The target was an OmpA-OmpF porin of the OOP family, from Saprospirales.

Target sequence: MLRTLLFLTFLCTCVCAQAQNTISPTDQDYQISIFFGGGSYYIDQEQATRLRDFLDGIPDIKGYEVEVQGHTDDIGNRDYNLRLSDYRTRSVKERLIAYPVPEGAIHLLPLGEDSPSFDNATWKGKLSNRRVDIIFRRVVI

Starting nanobody, numbered sequentially rather than by an antibody scheme: QLQLVESGGGLVQAGGSMRLSCAASRNVDLPYMGWHRQAPGKQRELVAKILASFIDYADSVKGRFTISRDNTKNTVYLQMNSLKVEDTAVYYCAAVVRKSDRLYWGQGTQVTVSS

Predicted starting complex, target first:
């Protein structure tokens, strides 16, 4: 929390309120969704830029465990969609490693069509299910 | 809550073979089952996985390791042949239950390859 962050280190005054910089950001999970075209696992430049900007905003990124959940809409058979979601998670993992995020902290969950967050009965819901959710959770020691 | 129980680890000489097993505690649909390993001082890495009908291997084990599963027992196996000292690690089973967004892990089993 360097940019602000004044929680730091002042010991003299009794600002008993000081120096608690370590409280806020470490309790927050961070999440972004990356969206894909139908049948695609390619991350276009707009989504890649959104992802990089999001990662830049995470303080102490190595203190997090990362869950990468791949989703599809309900078009196609279940096995095909499991495979597509796996490829989507791999595409995201490649970008995370390059940032870098430690590979051992990254967990891929290829969920296919089995856990939709949006209503597949509508076209907007189908489009919204063509995604990967990337969830950074703080590691508790 | 699903439990995964690994077995089959132990000490083996380089060039030898070993088979790991991982059984799920419940009879549920597991579209994903796989093996990861963590060597001393290294990050955990995927070794092999089965996702529906698709199988993937890490490059370092291709041709030496074979993953298979018995769908009637919700059990996944890792046959490890031509073992090398660098295969020494704790091996962890991992699985996803259908319609769960949660990755389950076993407790791990030690594999030690001596020269």
């Amino acid at each position: 929390m360097l940019r602000t962050l004044l929680f730091l280190t002042f010991l003299c005054t009794c600002v008993c309120a000081q120096a608690q910089n370590t409280i806020s950001p470490t309790d927050q999970d961070y999440q972004i969704s990356i969206f894909f075209g139908g049948g695609s696992y390619y991350i276009d430049q707009e989504q890649a830029t959104r992802l990089r900007d999001f990662l830049d905003g995470i303080p102490d990124i190595k203190g997090y465990e990362v869950e990468v959940q791949g989703h599809t809409d309900d078009i196609g058979n279940r096995d095909y969609n499991l495979r597509l979601s796996d490829y989507r998670t791999r595409s995201v993992k490649e970008r995370l490693i390059a940032y870098p995020v430690p590979e051992g902290a990254i967990h891929l969950l290829p969920l296919g069509e089995d856990s939709p967050s949006f209503d597949n009965a509508t076209w907007k819901g189908k489009l919204s299910n063509r995604r990967v959710d990337i969830i950074f959770r703080r590691v508790v020691i | 809550q699903l439990q995964l129980v690994e077995s089959g680890g132990g000490l083996v000489q380089a060039g030898g073979s070993m088979r790991l097993s991982c059984a799920a505690s419940r009879n549920v649909d597991l579209p994903y089952m796989g093996w990861h390993r963590q060597a001393p001082g290294k990050q955990r890495e995927l070794v092999a996985k089965i996702l529906a009908s698709f199988i993937d291997y890490a490059d370092s084990v291709k041709g030496r390791f074979t993953i298979s599963r018995d769908n009637t027992k919700n059990t996944v196996y890792l046959q490890m042949n031509s073992l090398k000292v660098e295969d020494t690690a704790v091996y962890y089973c991992a699985a996803v239950v259908r319609k769960s967004d949660r990755l389950y892990w076993g407790q791990g089993t030690q594999v030690t390859v001596s020269s």

All structures and binding outcomes described here were predicted by computation, not measured.

Round 1 made the change D101R in the binder's CDR3, where the aspartate had only grazed the target's E67, Q69, L109 and L111. The modelled complex appeared more stable than the starting one, and the variant became the incumbent. R101 lay against target Q69, L111 and S115 and hydrogen-bonded to S117 and the backbone of S115 and P116. Its reach into this loop probably outweighed both the nearby positive charge of target R131 and the loss of binder D29's salt bridge to R78.

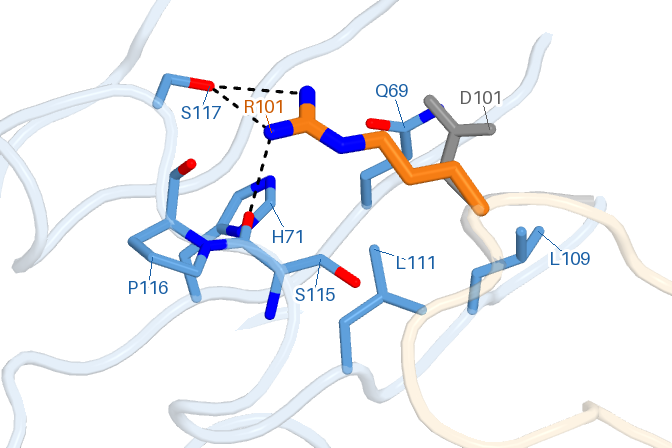
D101R, with the old side chain in gray, the new in orange, and target residues including Q69, L111 and S115 to S117 in blue. Throughout, dashed lines are the polar contacts of just the one model drawn; only those that persist from model to model count as bonds in the text.

Round 2 combined S53H in CDR2 with V96R and R98K in CDR3. S53 and V96 had scarcely reached target D79 and L111, respectively, while R98 had formed a salt bridge with target D114, close to R78. The binder's predicted grip was tightened, and all three changes were carried forward. H53 hydrogen-bonded to D79, and R96 lay on target L109 and L111, bonded to the P110 backbone and took over the bridge to D114. K98 rested against R78 and D114, and binder D29 regained its bridge. The added polar contacts plausibly helped, though this round could not apportion the gain.

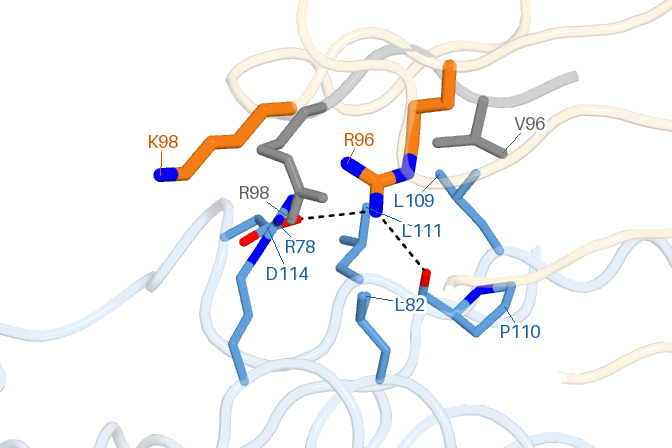
R98K and V96R beside target R78, L109, P110, L111 and D114.

Round 3 tried L51H, R96Y and K98D. L51, in CDR2, had sat against target L82, D86 and P110, R96 had spanned L109 to L111 and D114, and K98 had touched R78 and D114. The variant showed far poorer predicted binding. The binder shifted, with H51 bonding to the target's P110 backbone, Y96 meeting Q69, L109 and L111, and D98 bonding to S115. Salt bridges to target D114, R78 and D86 disappeared. Removing positive charge and adding an acid near D114 may have contributed.

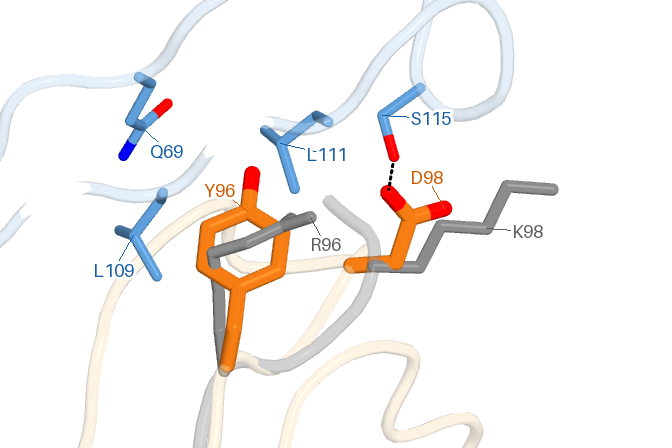
R96Y and K98D near target Q69, L109, L111 and S115, with the old binder laid onto the new pose.

Round 4 made the reversion R96V alone, replacing the arginine that touched target L109 to L111 and paired with D114. Carrying it, the binder was expected to attach far less firmly, so R96 stayed. The valine only brushed L111, and new contacts from binder Y32 to P110 and K99 to S115 apparently did not compensate. With lysine at 98, the binder seemed to depend on R96 to hold this stretch of the target.

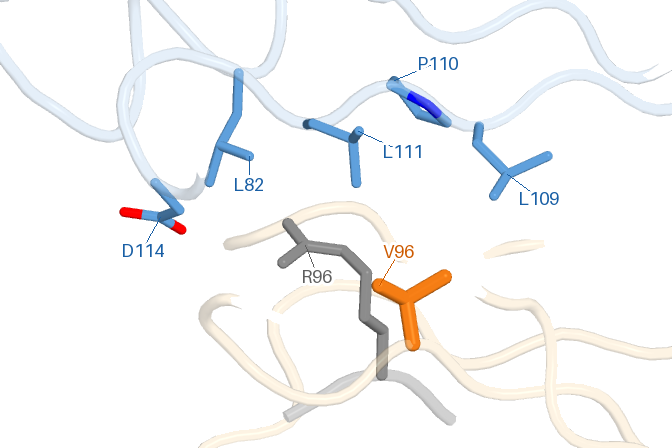
R96V among target L82, L109, P110, L111 and D114.

Round 5 brought P31A, L51R and R101Q. P31, in CDR1, and L51 had both touched L82 on the target's helix, and R101 had bonded to the S115 to S117 loop. The changes left the predicted hold far looser than the incumbent's. No reliable binding pose emerged, so there were no new contacts to explain the loss.

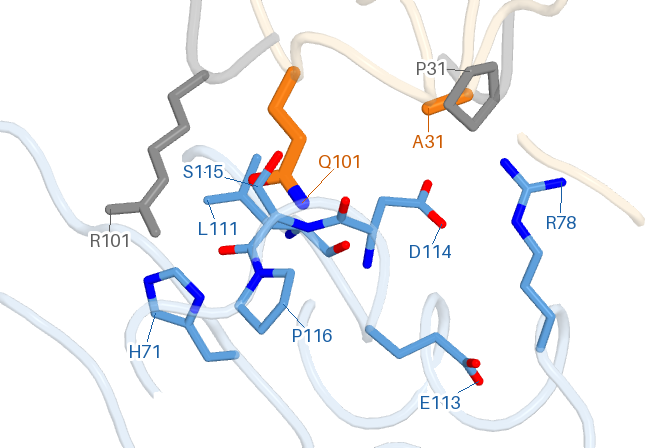
R101Q and P31A laid onto the incumbent's pose, near target R78, L111, S115 and P116.

Round 6 introduced D56F, R101G and R102K. D56, in CDR2, had paired with target R83 and R90, R101 had held the S115 loop, and R102 had hardly met L109. The bottom line was much poorer computed binding. The variant could not be placed with confidence, perhaps because it gave up polar anchors on both the helix and the loop.

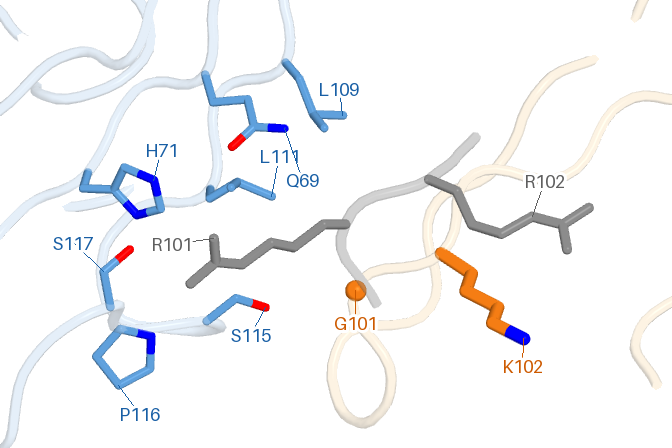
R101G and R102K laid onto the incumbent's pose, near target L109, L111 and S115 to S117.

Round 7 tested D29R, F54Y and D56S. D29, in CDR1, had paired with target R78 and D56 with R83 and R90, while F54 had leaned on D79 and R83. The modelled complex appeared far less stable than the incumbent. Its geometry was uncertain, but taking both acids away from an arginine-rich surface was a plausible cause.

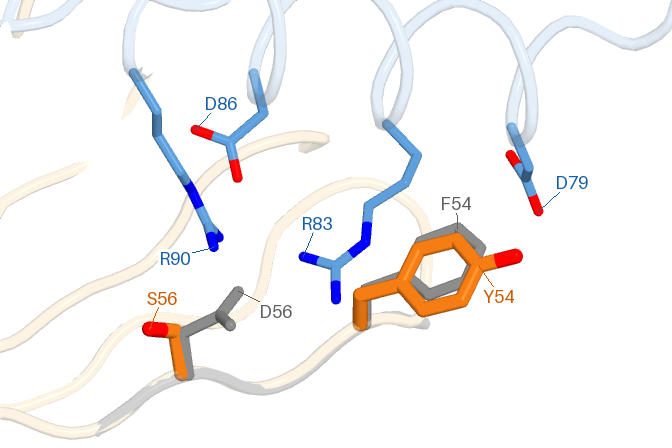
F54Y and D56S laid onto the incumbent's pose, beside target D79, R83, D86 and R90.

Round 8 altered the binder by F54Q alone, removing the CDR2 ring that rested on target D79 and R83. Its predicted grip was greatly loosened. Q54 still touched R83 but not D79, and neighbouring binder H53 also lost its packing against D79. The broad, rigid ring probably covered the helix and supported H53 in a way that flexible glutamine could not.

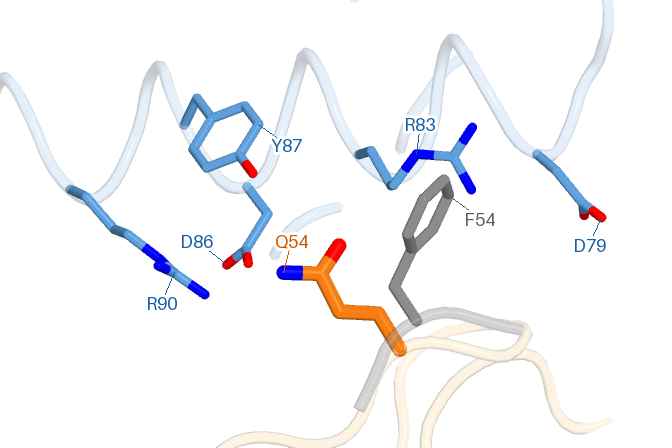
F54Q facing target D79, R83, D86, Y87 and R90.

Round 9 made the single change K98T, where the lysine had touched target D114 and the like-charged R78. The variant showed essentially unchanged predicted binding and was not adopted. T98 stayed against D114 and hydrogen-bonded to R78, while binder R101 lost its bond to the P116 backbone. These effects may have cancelled, and a positive charge at 98 seemed dispensable.

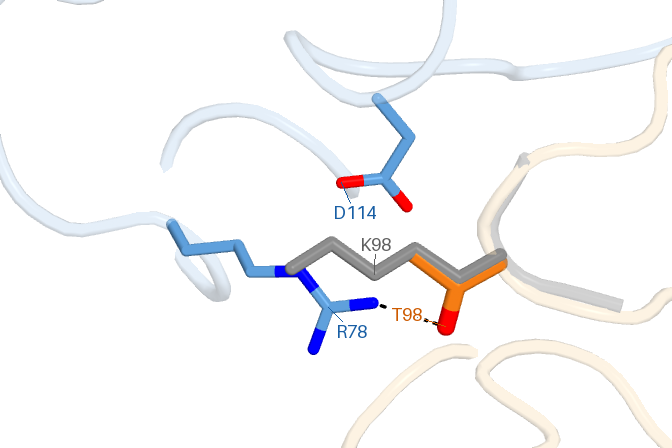
K98T with target R78 and D114.

Round 10 tried H53R, replacing a histidine that lay against target D79 and hydrogen-bonded to it. The binder was expected to attach about as firmly as before, and H53 was kept. R53 packed and bonded with target Y80 instead, apparently an even trade between neighbouring partners.

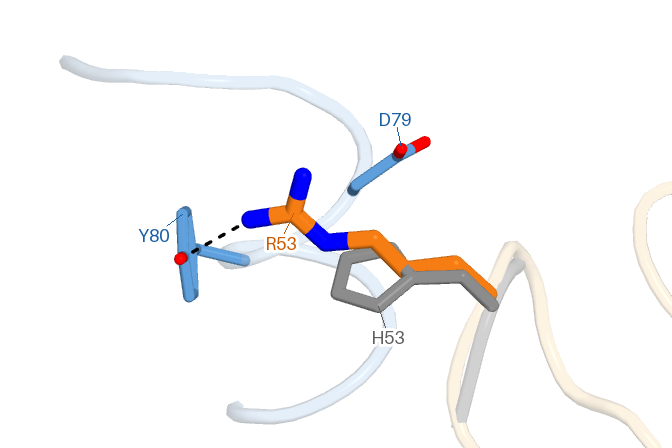
H53R with target D79 and Y80.

Round 11 combined L51R, F54Y and R96K. L51 had contacted target L82, D86 and P110, F54 had covered D79 and R83, and R96 had reached across L109 to L111 to D114. Together the changes left the computed hold much looser. No trustworthy pose was found. Putting a charge into the leucine's partly hydrophobic site may have been costly, but that change was not isolated.

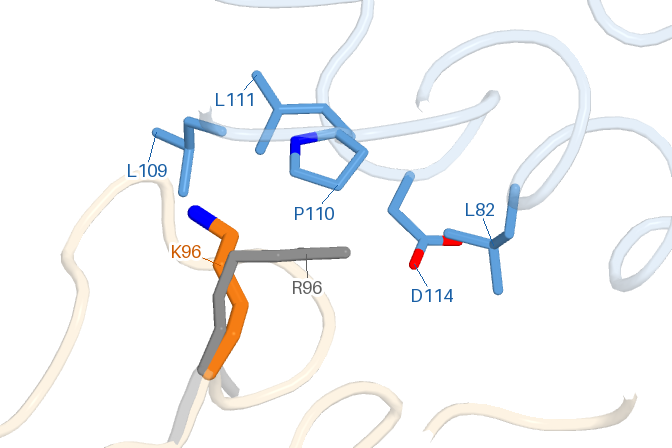
R96K laid onto the incumbent's pose, near target L109, P110, L111 and D114.

Round 12 brought L51D, D56E and R101A. L51 had sat by target L82, D86 and P110, D56 had bridged to R83 and R90, and R101 had bonded to the S115 loop. The net prediction was far poorer binding. The pose was unresolved, leaving repulsion between D51 and target D86, and the missing arginine, as possible reasons.

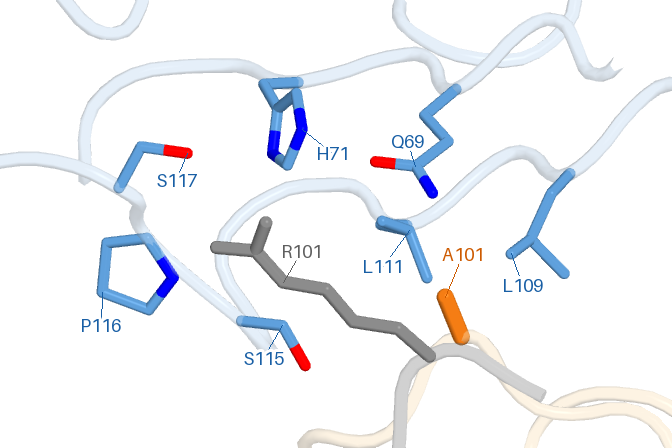
R101A laid onto the incumbent's pose, near target Q69, L111 and S115 to S117.

Round 13 introduced F54I, R96M and K98N. F54 had touched target D79 and R83, while R96 and K98 had both met D114. Carrying these changes, the modelled complex appeared much less stable than the incumbent. No dependable contacts could be read, though losing the ring along with both charges near D114 might have weakened separate parts of the interface at once.

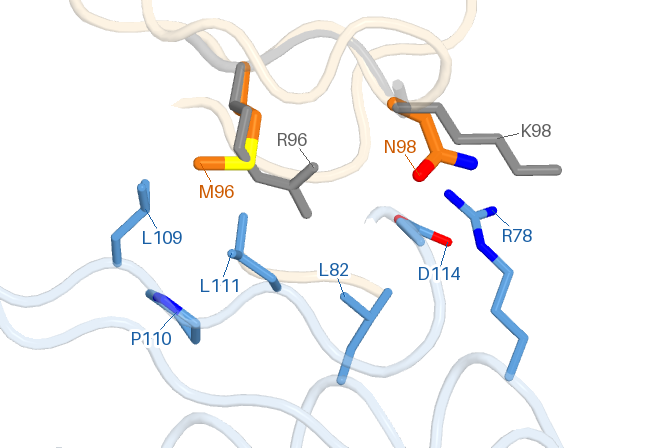
R96M and K98N laid onto the incumbent's pose, near target R78, L109, L111 and D114.

Round 14 altered the binder by D29E, K98T and R101G. D29 had paired with target R78, K98 had touched R78 and D114, and R101 had held the S115 loop. The predicted grip was sharply loosened, and the binder's placement was uncertain. Since K98T alone had been tolerated, suspicion fell on the loss of R101, although the longer acid at 29 could not be cleared.

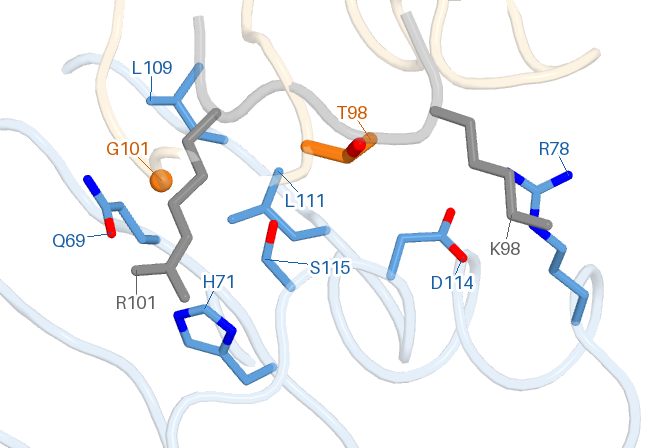
R101G and K98T near target R78, L111, D114 and S115.

Round 15 tested A52P, K98A and R101N. A52, in CDR2, had rested on target D79, K98 on R78 and D114, and R101 on L111 and the S115 loop. The variant showed much poorer predicted binding, with no convincing pose. Asparagine probably lacked the arginine's reach, and proline may also have strained CDR2.

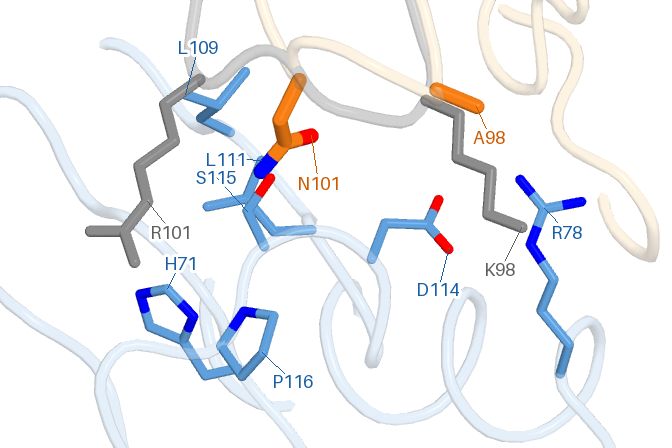
R101N and K98A laid onto the incumbent's pose, near target R78, L111, D114 and S115.

Round 16 combined A52G, R96V and K98T. A52 had touched target D79, R96 had covered L109 to L111 and paired with D114, and K98 had lain against R78 and D114. The binder was expected to attach more firmly, and this variant became the incumbent. G52 only skimmed D79 and L82, V96 packed against L109, and T98 touched L111, hydrogen-bonded to D114 and made a backbone hydrogen bond with S115. Binder Y32 and L103 gained contacts with P110 and H107, respectively, although R101 lost its P116 bond and D29 came near the like-charged D114.

Alone, R96V had been very damaging in the predictions and K98T neutral, so the effect of these changes depended on their company. Threonine may have taken over the hold on L111 and D114 once the bulky arginine was gone, with glycine perhaps letting the binder settle. No variant separated out the part played by A52G.

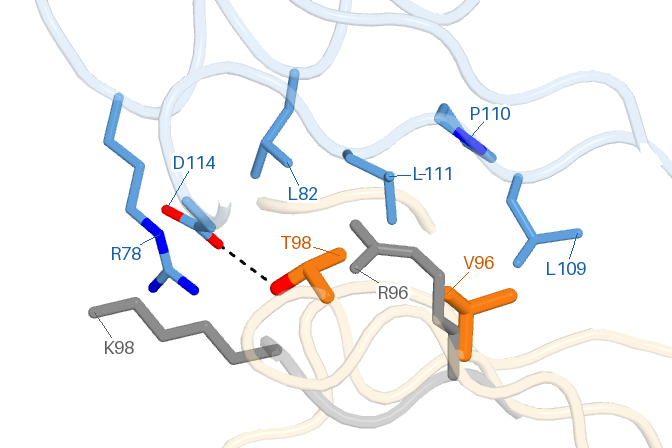
K98T and R96V near target R78, L109, L111 and D114, with the old binder laid onto the new pose.

Round 17 applied K49W, K99Y and R101N to the new incumbent. K49, in CDR2, had formed a salt bridge with target D86, K99 had grazed D114 and S115, and R101 had engaged Q69, L111, S115 and S117. The changes left the predicted hold far looser and were dropped. No pose was reliable enough to interpret, but losing the D86 bridge and the arginine's loop bonds was a reasonable explanation.

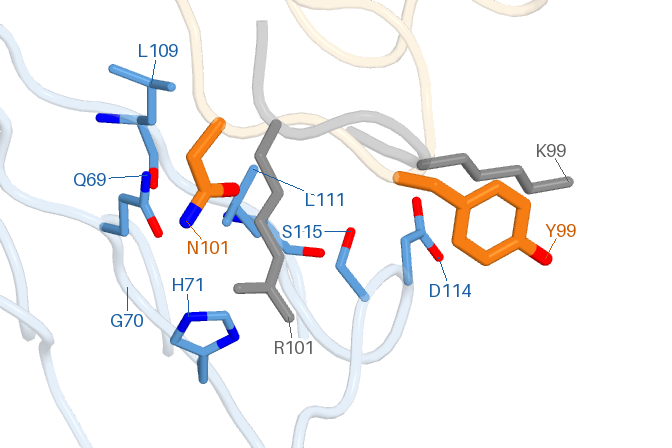
R101N and K99Y laid onto the incumbent's pose, near target Q69, L111, D114 and S115.

The best design came from round 16 and differed from the start by A52G, S53H, R98T and D101R. It was predicted to bind far better than the starting nanobody, with a confidently modelled interface.

Final sequence: QLQLVESGGGLVQAGGSMRLSCAASRNVDLPYMGWHRQAPGKQRELVAKILGHFIDYADSVKGRFTISRDNTKNTVYLQMNSLKVEDTAVYYCAAVVTKSRRLYWGQGTQVTVSS

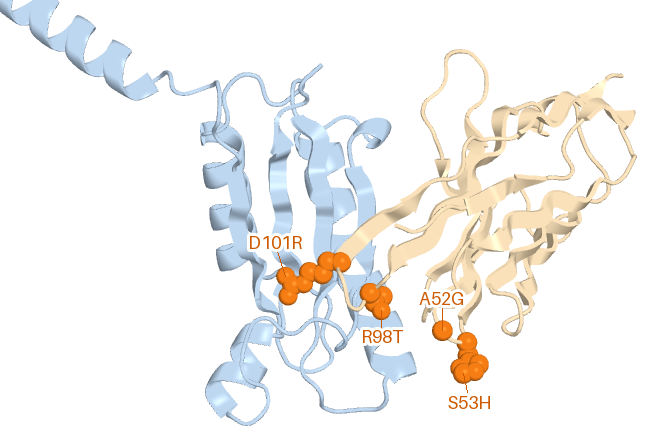
The whole final complex, with the target in pale blue, the binder in pale orange and the side chains that differ from the start as orange spheres.

Along the target's helix, the predictions favored a binder that matched the mixed charges: acids at 29 for R78 and at 56 for R83 and R90, and lysine at 49 for D86. Binder P31 and L51 supplied nonpolar packing against L82. These positions were only changed in combinations, so their individual needs remained inferences. The evidence was more direct at binder position 54, where phenylalanine far outperformed glutamine, and at 53, where histidine and arginine served about equally.

On the target's strands and loop, the predictions favored arginine at binder position 101, long enough to bond with S115 and S117, and the best design also packed Y32 and L103 against the H107 to P110 strand. They favored a hold on target L111 and D114, supplied either by R96 or by T98 in the company of V96 and G52. They argued against shrinking R96 without that substitute, and against every tested combination that replaced R101, changed D29 or D56, or put a polar or charged residue in place of L51.